User: My target is a cold-shock protein from Gammaproteobacteria, possibly just one domain of it. Where does my 93-residue minibinder sit on it?

Target: MTEDQLVDTGFVNAYDSFKGYGFIRREKGRDVFFFYDDVEDVVNGIAMGDVVRFEVHEEPKGPRAYKVVRTG

Starting binder: GPPPLTREEVRRILREARAELAWEVAMGSEEMREISHREFLLMVLERQKERFSSQYSGTPEVVRELSYFIERAKKAPPEELGAILEEFMKLYQ

A model of the two together, with the target as the first chain:
């Protein structure tokens, strides 16, 4: 198992391409905010429902994803 | 007051402006999450204009550029807002 503090997986549950953010729904834990600029696959982008792997960091306003990679 | 910002510091602040607001909007009330794209873009630009007008010295050209983008964002049809945002983002890459 990956460590829950640093690496997790989920699917893109909400996304606004103009505002540049979305949320990742996880099997365990709160939905995780991500900023589009933290997505590493810029050629294909990201879309609703994409399965992703990411680093989760706890920040004052809540969990935030970094290094977001589409895996499926 | 603090020393004038370098050119690279200005770019960094402006590159991060959308992310700062996006985080605040996403974690805010449901009403905040439902603001229009025009409102979002204007909030990004106006917040930075206030910062560079009151908090940062030596940046009158940045204030003028932000004012130009603000006036464009106010008048543009909705389908053009994305291009305005992209132009702003590229200017400070």
């Amino acid at each position: 198992m990956t460590e829950d503090q640093l690496v997790d997986t989920g699917f893109v549950n909400a996304y606004d391409s103009f505002k540049g953010y979305g949320f990742i729904r996880r099997e365990k834990g709160r939905d995780v905010f991500f900023f589009y600029d933290d997505v590493e696959d810029v050629v294909n982008g990201i879309a609703m429902g994409d399965v992703v792997r990411f680093e989760v960091h706890e920040e004052p306003k809540g969990p935030r994803a970094y290094k977001v990679v589409r895996t499926g | 007051g603090p020393p004038p910002l370098t050119r690279e510091e200005v770019r960094r602040i402006l590159r991060e402006a959308r992310a700062e607001l996006a985080w605040e909007v996403a974690m805010g009330s449901e009403e905040m999450r439902e603001i229009s794209h025009r409102e979002f873009l204007l909030m990004v630009l106006e917040r930075q204009k206030e910062r560079f007008s009151s908090q940062y010295s030596g940046t009158p050209e940045v204030v003028r550029e932000l004012s130009y983008f603000i006036e464009r964002a106010k008048k543009a049809p909705p389908e053009e807002l994305g291009a305005i945002l992209e132009e702003f983002m590229k200017l400070y890459q």

Expert: It covers an aromatic patch formed by the target's strand residues Tyr21, Phe23, Phe33 and Phe35, with charged side chains around the rim. Binder helix 1 lies across this patch, while helices 3 and 5 meet Phe18 in a target loop. All structures and outcomes here come from computation rather than experiment. Each design is compared with the baseline, the best one so far.

User: What does Leu21→Val/Met89→Arg do to the binder?

Expert: Predicted affinity rises, and this becomes the baseline. Neither position, in helices 1 and 5 respectively, holds a consistent target contact before or after, and binder Arg33 loses its backbone hydrogen bond to target Lys19. The contacts don't explain the gain.

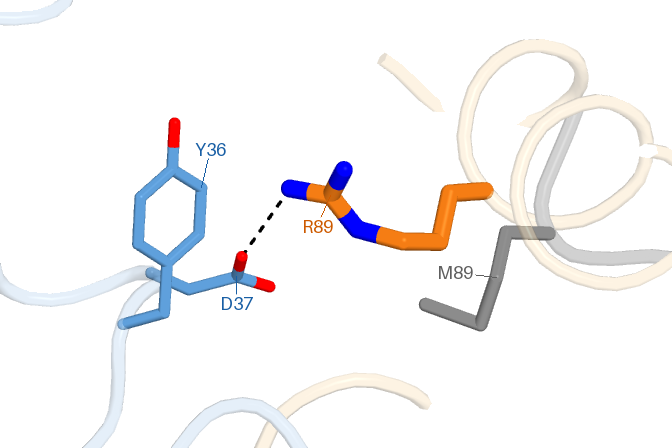
Met89→Arg, with the old side chain gray, the new one orange, and target Tyr36 and Asp37 blue. In every panel, a dashed line is a polar contact in that particular model; a bond that most other predictions lack is treated as absent in the text.

User: And Phe40→Ala/Leu85→Phe?

Expert: It ranks about the same, so the baseline stays. In helix 3, alanine keeps the old ring's contact with target Lys19 but loses target Phe18. Binder position 85 still meets Phe18, and its larger side chain may compensate.

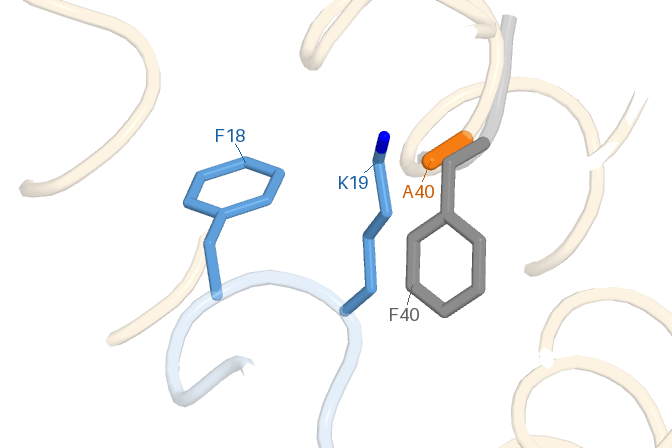
Phe40→Ala beside target Phe18 and Lys19.

User: What about Arg18→Glu/Trp23→His?

Expert: This design comes out far ahead in the prediction, and both helix 1 swaps carry forward. Glutamate rests against target Phe35 as arginine does, and adds a hydrogen bond to target Tyr36. The smaller histidine keeps tryptophan's contacts with target Phe33, Lys61 and Arg64, dropping Glu59. Binder Arg15 and Arg89 also gain hydrogen bonds to Tyr36, whose hydroxyl can both donate and accept. That polar network plausibly helps, though neither swap can be credited alone.

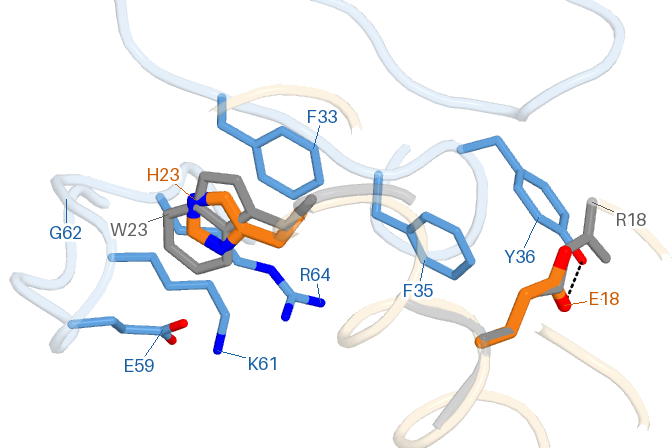
Arg18→Glu/Trp23→His among target Phe33, Phe35, Tyr36, Lys61 and Arg64.

User: How does Ala19→Ile/His23→Tyr fare?

Expert: It ranks far worse and is set aside. Isoleucine reaches target Arg64 as well as Phe35, and tyrosine adds a hydrogen bond to the backbone of target Gly62 while keeping histidine's partners. However, binder Arg15 loses its bond to target Tyr36. The extra bulk may shift helix 1, costing more than the new contacts return.

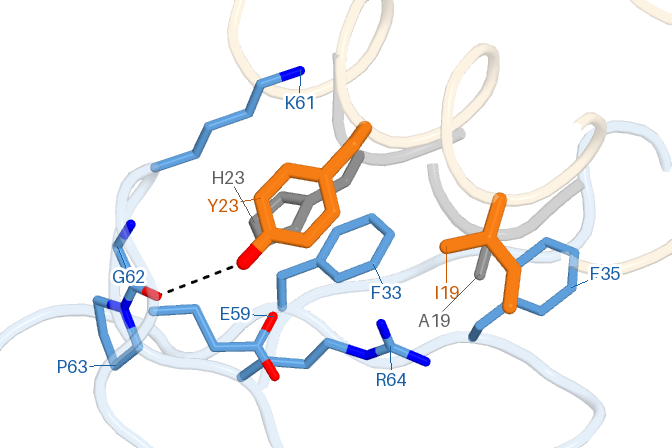
Ala19→Ile/His23→Tyr with target Phe33, Phe35, Gly62 and Arg64.

User: Glu18→Asp/His23→Ser?

Expert: Predicted affinity falls sharply, leaving the baseline unchanged. The binder cannot be placed reliably, so its new contacts are unknown. Both side chains are shorter: aspartate may fall short of target Tyr36, and serine may leave target Phe33, Lys61 and Arg64 uncovered.

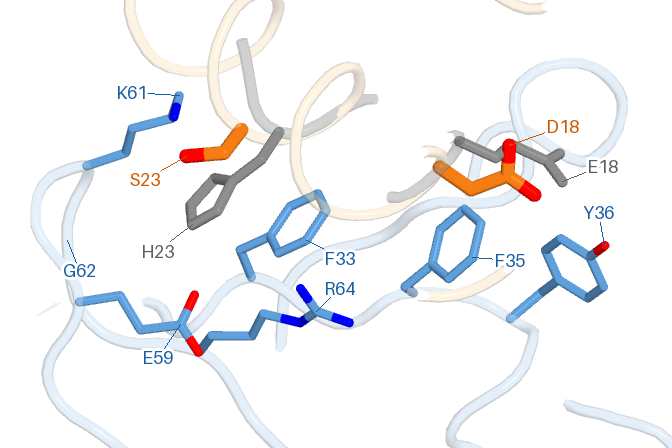
Glu18→Asp/His23→Ser laid onto the baseline pose, near target Phe33, Phe35 and Tyr36.

User: What happens with Glu18→Leu/Ala22→Ile?

Expert: It comes out far behind in the prediction and is dropped. Leucine cannot replace glutamate's hydrogen bond to target Tyr36 and makes no lasting contact. Isoleucine still meets target Tyr21 and Phe35, but its branching may crowd them. Binder Arg15 loses target Tyr36 and Asp37, and a new salt bridge from binder Arg89 to Asp37 apparently fails to compensate.

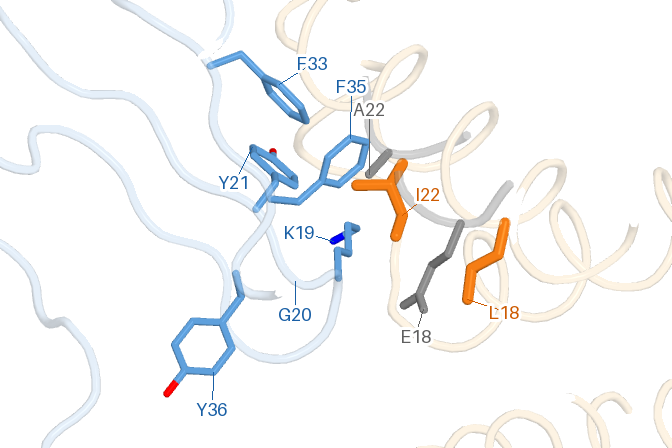
Glu18→Leu/Ala22→Ile with target Tyr21, Phe35 and Tyr36.

User: And Phe40→Asn/Leu81→Val?

Expert: This ranks far worse, so neither swap stays. In the baseline both residues lie against target Phe18, and the phenylalanine also meets target Lys19. The variant has no trustworthy placement, but a polar amide and a shorter side chain could together weaken the hydrophobic pocket around Phe18.

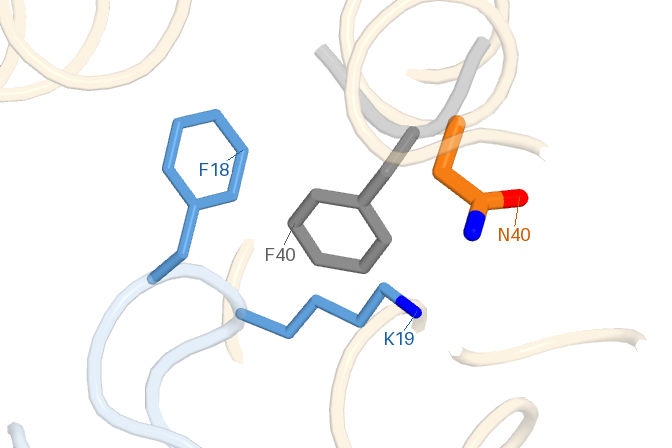
Phe40→Asn laid onto the baseline pose, beside target Phe18 and Lys19.

User: What does Glu18→Met/His23→Arg give?

Expert: A large fall in predicted affinity, so the baseline holds. The binder adopts a different pose, with methionine against target Gly49, Asp50 and Gly72, and arginine only grazing target Met48. Losing the bond to target Tyr36 while bringing positive charge near target Lys61 and Arg64 may disfavor the original site.

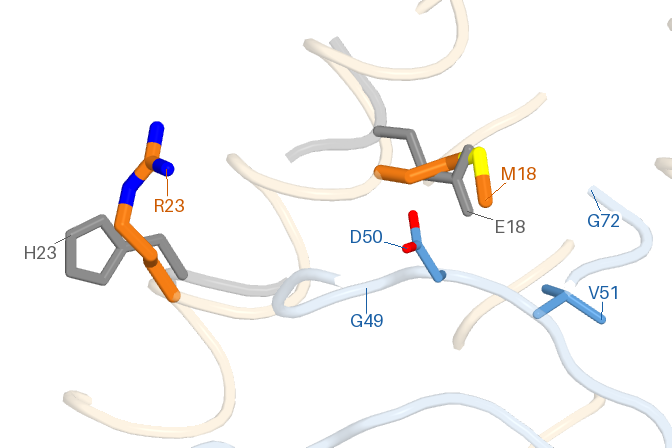
Glu18→Met/His23→Arg with the old binder laid onto the new pose, near target Gly49, Asp50 and Gly72.

User: How about Glu24→Lys/Phe40→Leu?

Expert: It lands far behind in the prediction and is discarded. No dependable pose emerges. The original glutamate in helix 1 touches target Lys61, so lysine could bring repulsion, while leucine may cover target Phe18 and Lys19 less well than a ring. The two effects can't be separated.

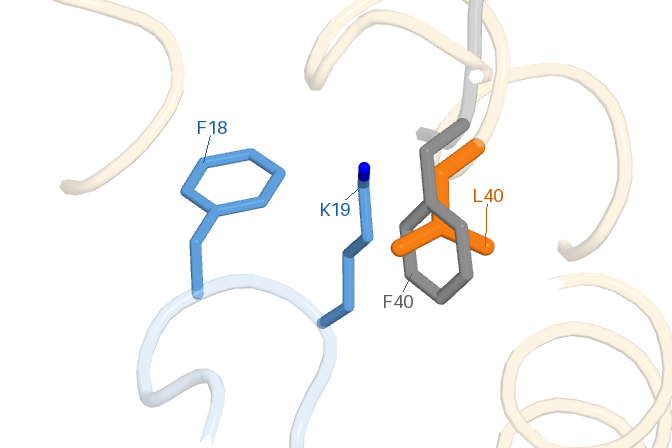
Phe40→Leu laid onto the baseline pose, with target Phe18 and Lys19.

User: His37→Asn/Gly82→Glu?

Expert: The design ranks better and becomes the baseline. In helix 3, asparagine keeps histidine's contact with target Phe18 and adds a hydrogen bond to target Lys19, although binder Arg33 loses its own bond there. In helix 5, glutamate lies against Phe18, which glycine hardly reaches, and binder Leu41 joins in. Fuller enclosure of this target loop may explain the pair's gain.

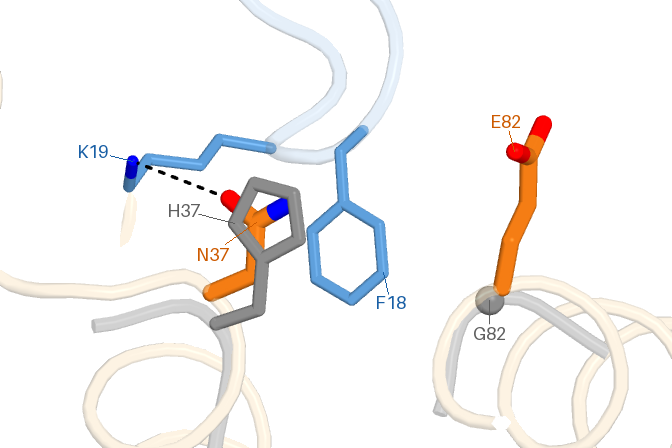
His37→Asn/Gly82→Glu beside target Phe18 and Lys19.

User: What about Ala22→Lys/Asn37→Ile?

Expert: Predicted affinity falls steeply, and the swaps are dropped. The pose is uncertain, so the baseline offers the only clues. Its alanine nestles among target Tyr21, Phe33 and Phe35, probably a poor place for a long, charged lysine. Isoleucine also lacks an amide to hydrogen-bond with target Lys19.

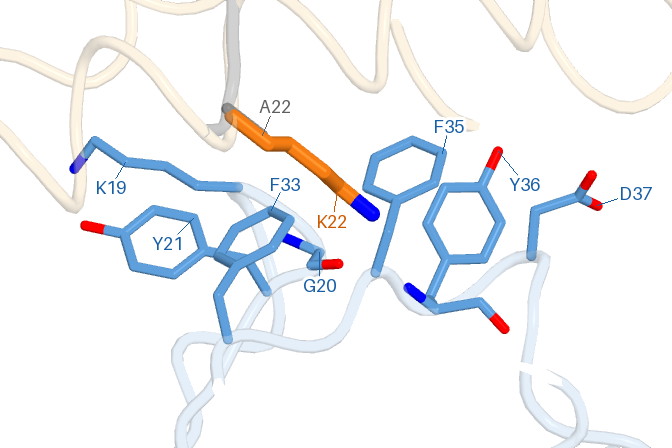
Ala22→Lys laid onto the baseline pose, among target Tyr21, Phe33 and Phe35.

User: And Ala19→Met/Glu20→Tyr?

Expert: It ranks far worse and is not kept. These helix 1 swaps find no new partners: methionine meets target Phe35 as alanine does, and tyrosine, like glutamate, only brushes target Lys61. Binder Glu24 gains a salt bridge to Lys61, but binder Arg11 loses its bridge to target Asp37, and binder Arg15 and Glu18 lose their bonds to target Tyr36. Again, bulk may displace the helix.

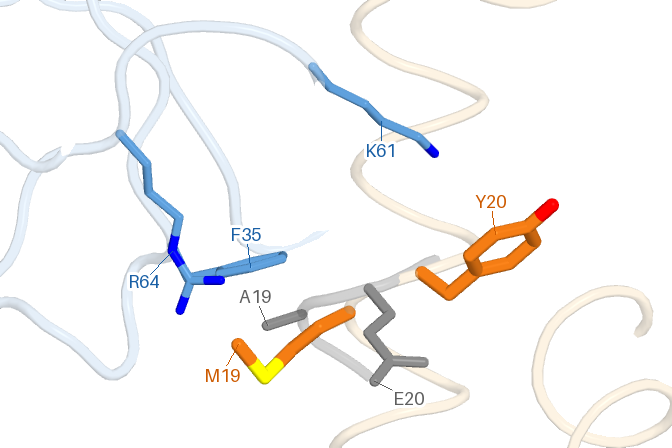
Ala19→Met/Glu20→Tyr with target Phe35, Lys61 and Arg64.

User: How does Glu24→Met/Arg89→Ser do?

Expert: It comes out far behind in the prediction, so the baseline stands. Methionine gives up glutamate's contact with target Lys61, and serine loses arginine's packing and hydrogen bond with target Tyr36, presumably for lack of reach. The salt bridge from binder Arg11 to target Asp37 goes too. Either swap could be responsible.

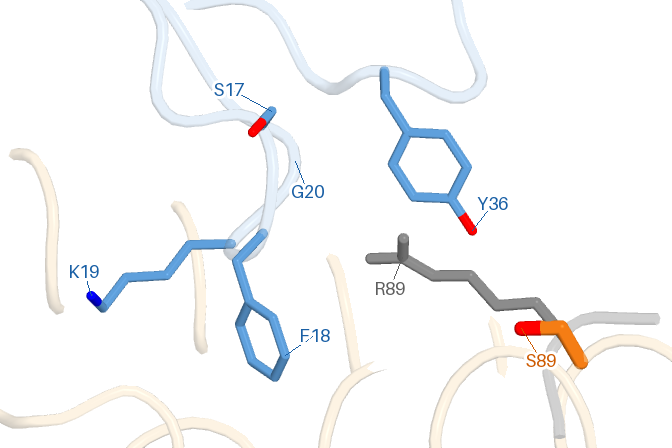
Arg89→Ser near target Ser17, Phe18 and Tyr36.

User: Val25→Tyr/Arg89→Leu?

Expert: Predicted affinity falls a long way, and neither swap is retained. Tyrosine loses valine's contact between helix 1 and target Tyr21, while leucine no longer engages target Tyr36. Two poor designs now share the loss of binder Arg89, suggesting that its length and polar tip matter, though each carries a second swap.

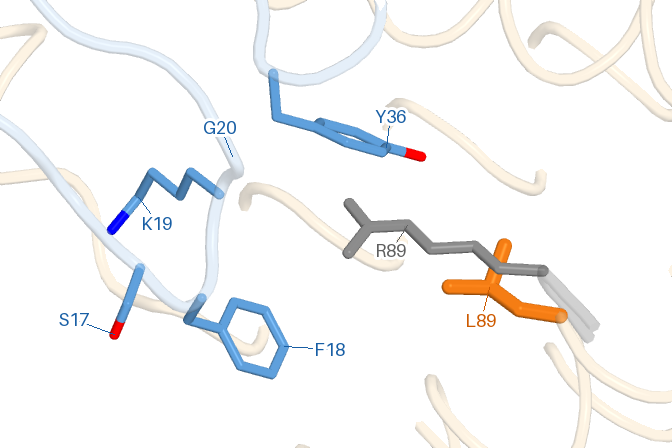
Arg89→Leu near target Ser17, Phe18 and Tyr36.

User: What happens with Ala19→Gly/Ile35→Leu?

Expert: The prediction is about level, and the baseline stays. Glycine trades alanine's packing against target Phe35 for glancing contacts, so shrinking here seems easier to accommodate than growing. Binder position 35, in a loop, keeps its hydrogen bond to target Lys19, which uses the binder's backbone.

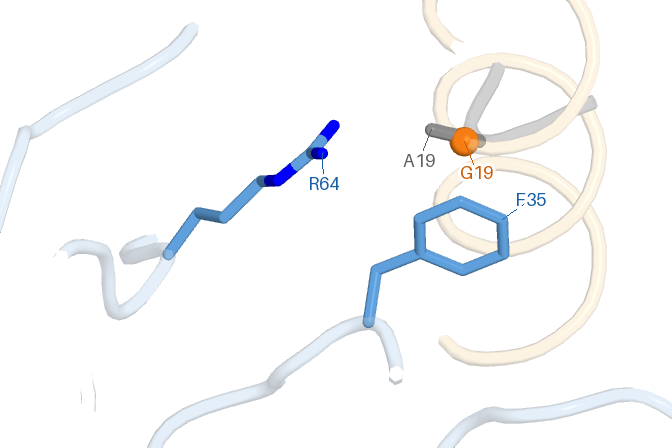
Ala19→Gly beside target Phe35 and Arg64.

User: And Arg11→Tyr/Glu18→Tyr?

Expert: It ranks about the same and is not adopted. Binder position 11 loses its salt bridge to target Asp37. Binder Tyr18 still lies against target Phe35 and Tyr36, but hydrogen-bonds to the backbone of target Lys19 instead of Tyr36. Binder Arg89 likewise moves its bond to the backbone of target Ser17. These replacements may offset the losses.

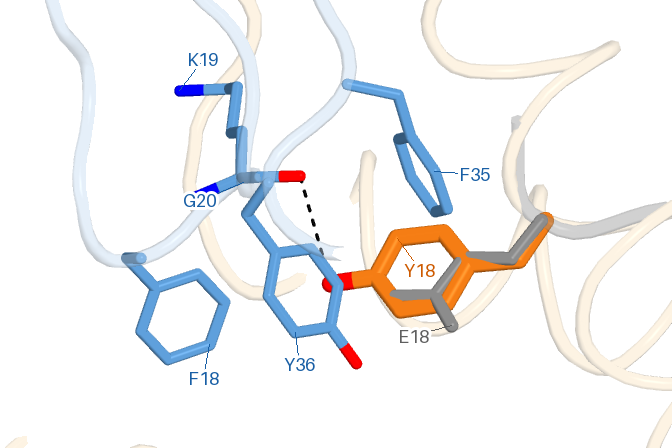
Glu18→Tyr with target Lys19, Phe35 and Tyr36.

User: What about Ile35→Lys/Leu85→Met?

Expert: Predicted affinity is essentially unchanged, and the baseline remains. Lysine preserves the loop's backbone bond to target Lys19, and methionine takes over leucine's hydrophobic contact with target Phe18. Binder Asn37 loses its bond to Lys19 and binder Phe40 its contact with Phe18, without evident net cost.

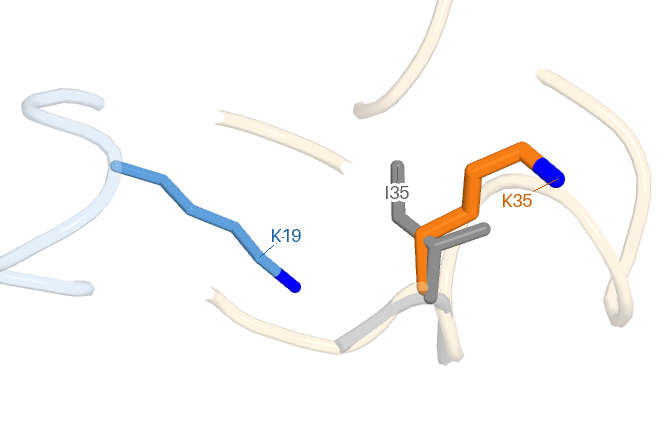
Ile35→Lys beside target Lys19.

User: Which design is best overall?

Expert: The one combining Leu21→Val/Met89→Arg, Arg18→Glu/Trp23→His and His37→Asn/Gly82→Glu. It ranks far better than the start, and its interface is predicted with confidence.

Final binder: GPPPLTREEVRRILREAEAEVAHEVAMGSEEMREISNREFLLMVLERQKERFSSQYSGTPEVVRELSYFIERAKKAPPEELEAILEEFRKLYQ

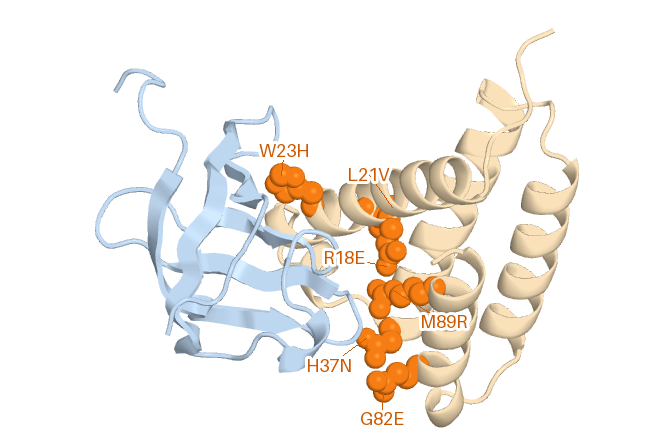
The whole complex, with the target pale blue, the binder pale orange, and side chains that differ from the start as orange spheres.

User: So what does this target want from a binder?

Expert: The predictions favor a helix lying close against the target's aromatic strands, with small residues at binder positions 19 and 22 and nonpolar support from binder Val25, Ala26 and Met27. They also favor enclosing target Phe18, here with binder Phe40, Leu41, Leu81, Glu82 and Leu85.

Around the rim, they favor polar partners with enough reach: binder Arg15, Glu18 and Arg89 for target Tyr36, Arg15 again for target Asp37, binder Asn37 for target Lys19, and binder His23 and Glu24 beside target Lys61. There appears to be freedom at binder position 35, which bonds through its backbone, and at 85, which accepts other large hydrophobic residues. Tyrosine can serve at binder position 18, where it still packs and hydrogen-bonds.

Since the swaps come in pairs, single-position lessons are inferences. Still, the predictions argue against binders with bulk at 19 or 22, a short or purely nonpolar residue at 18, positive charge at 23 or 24, or no arginine at 89.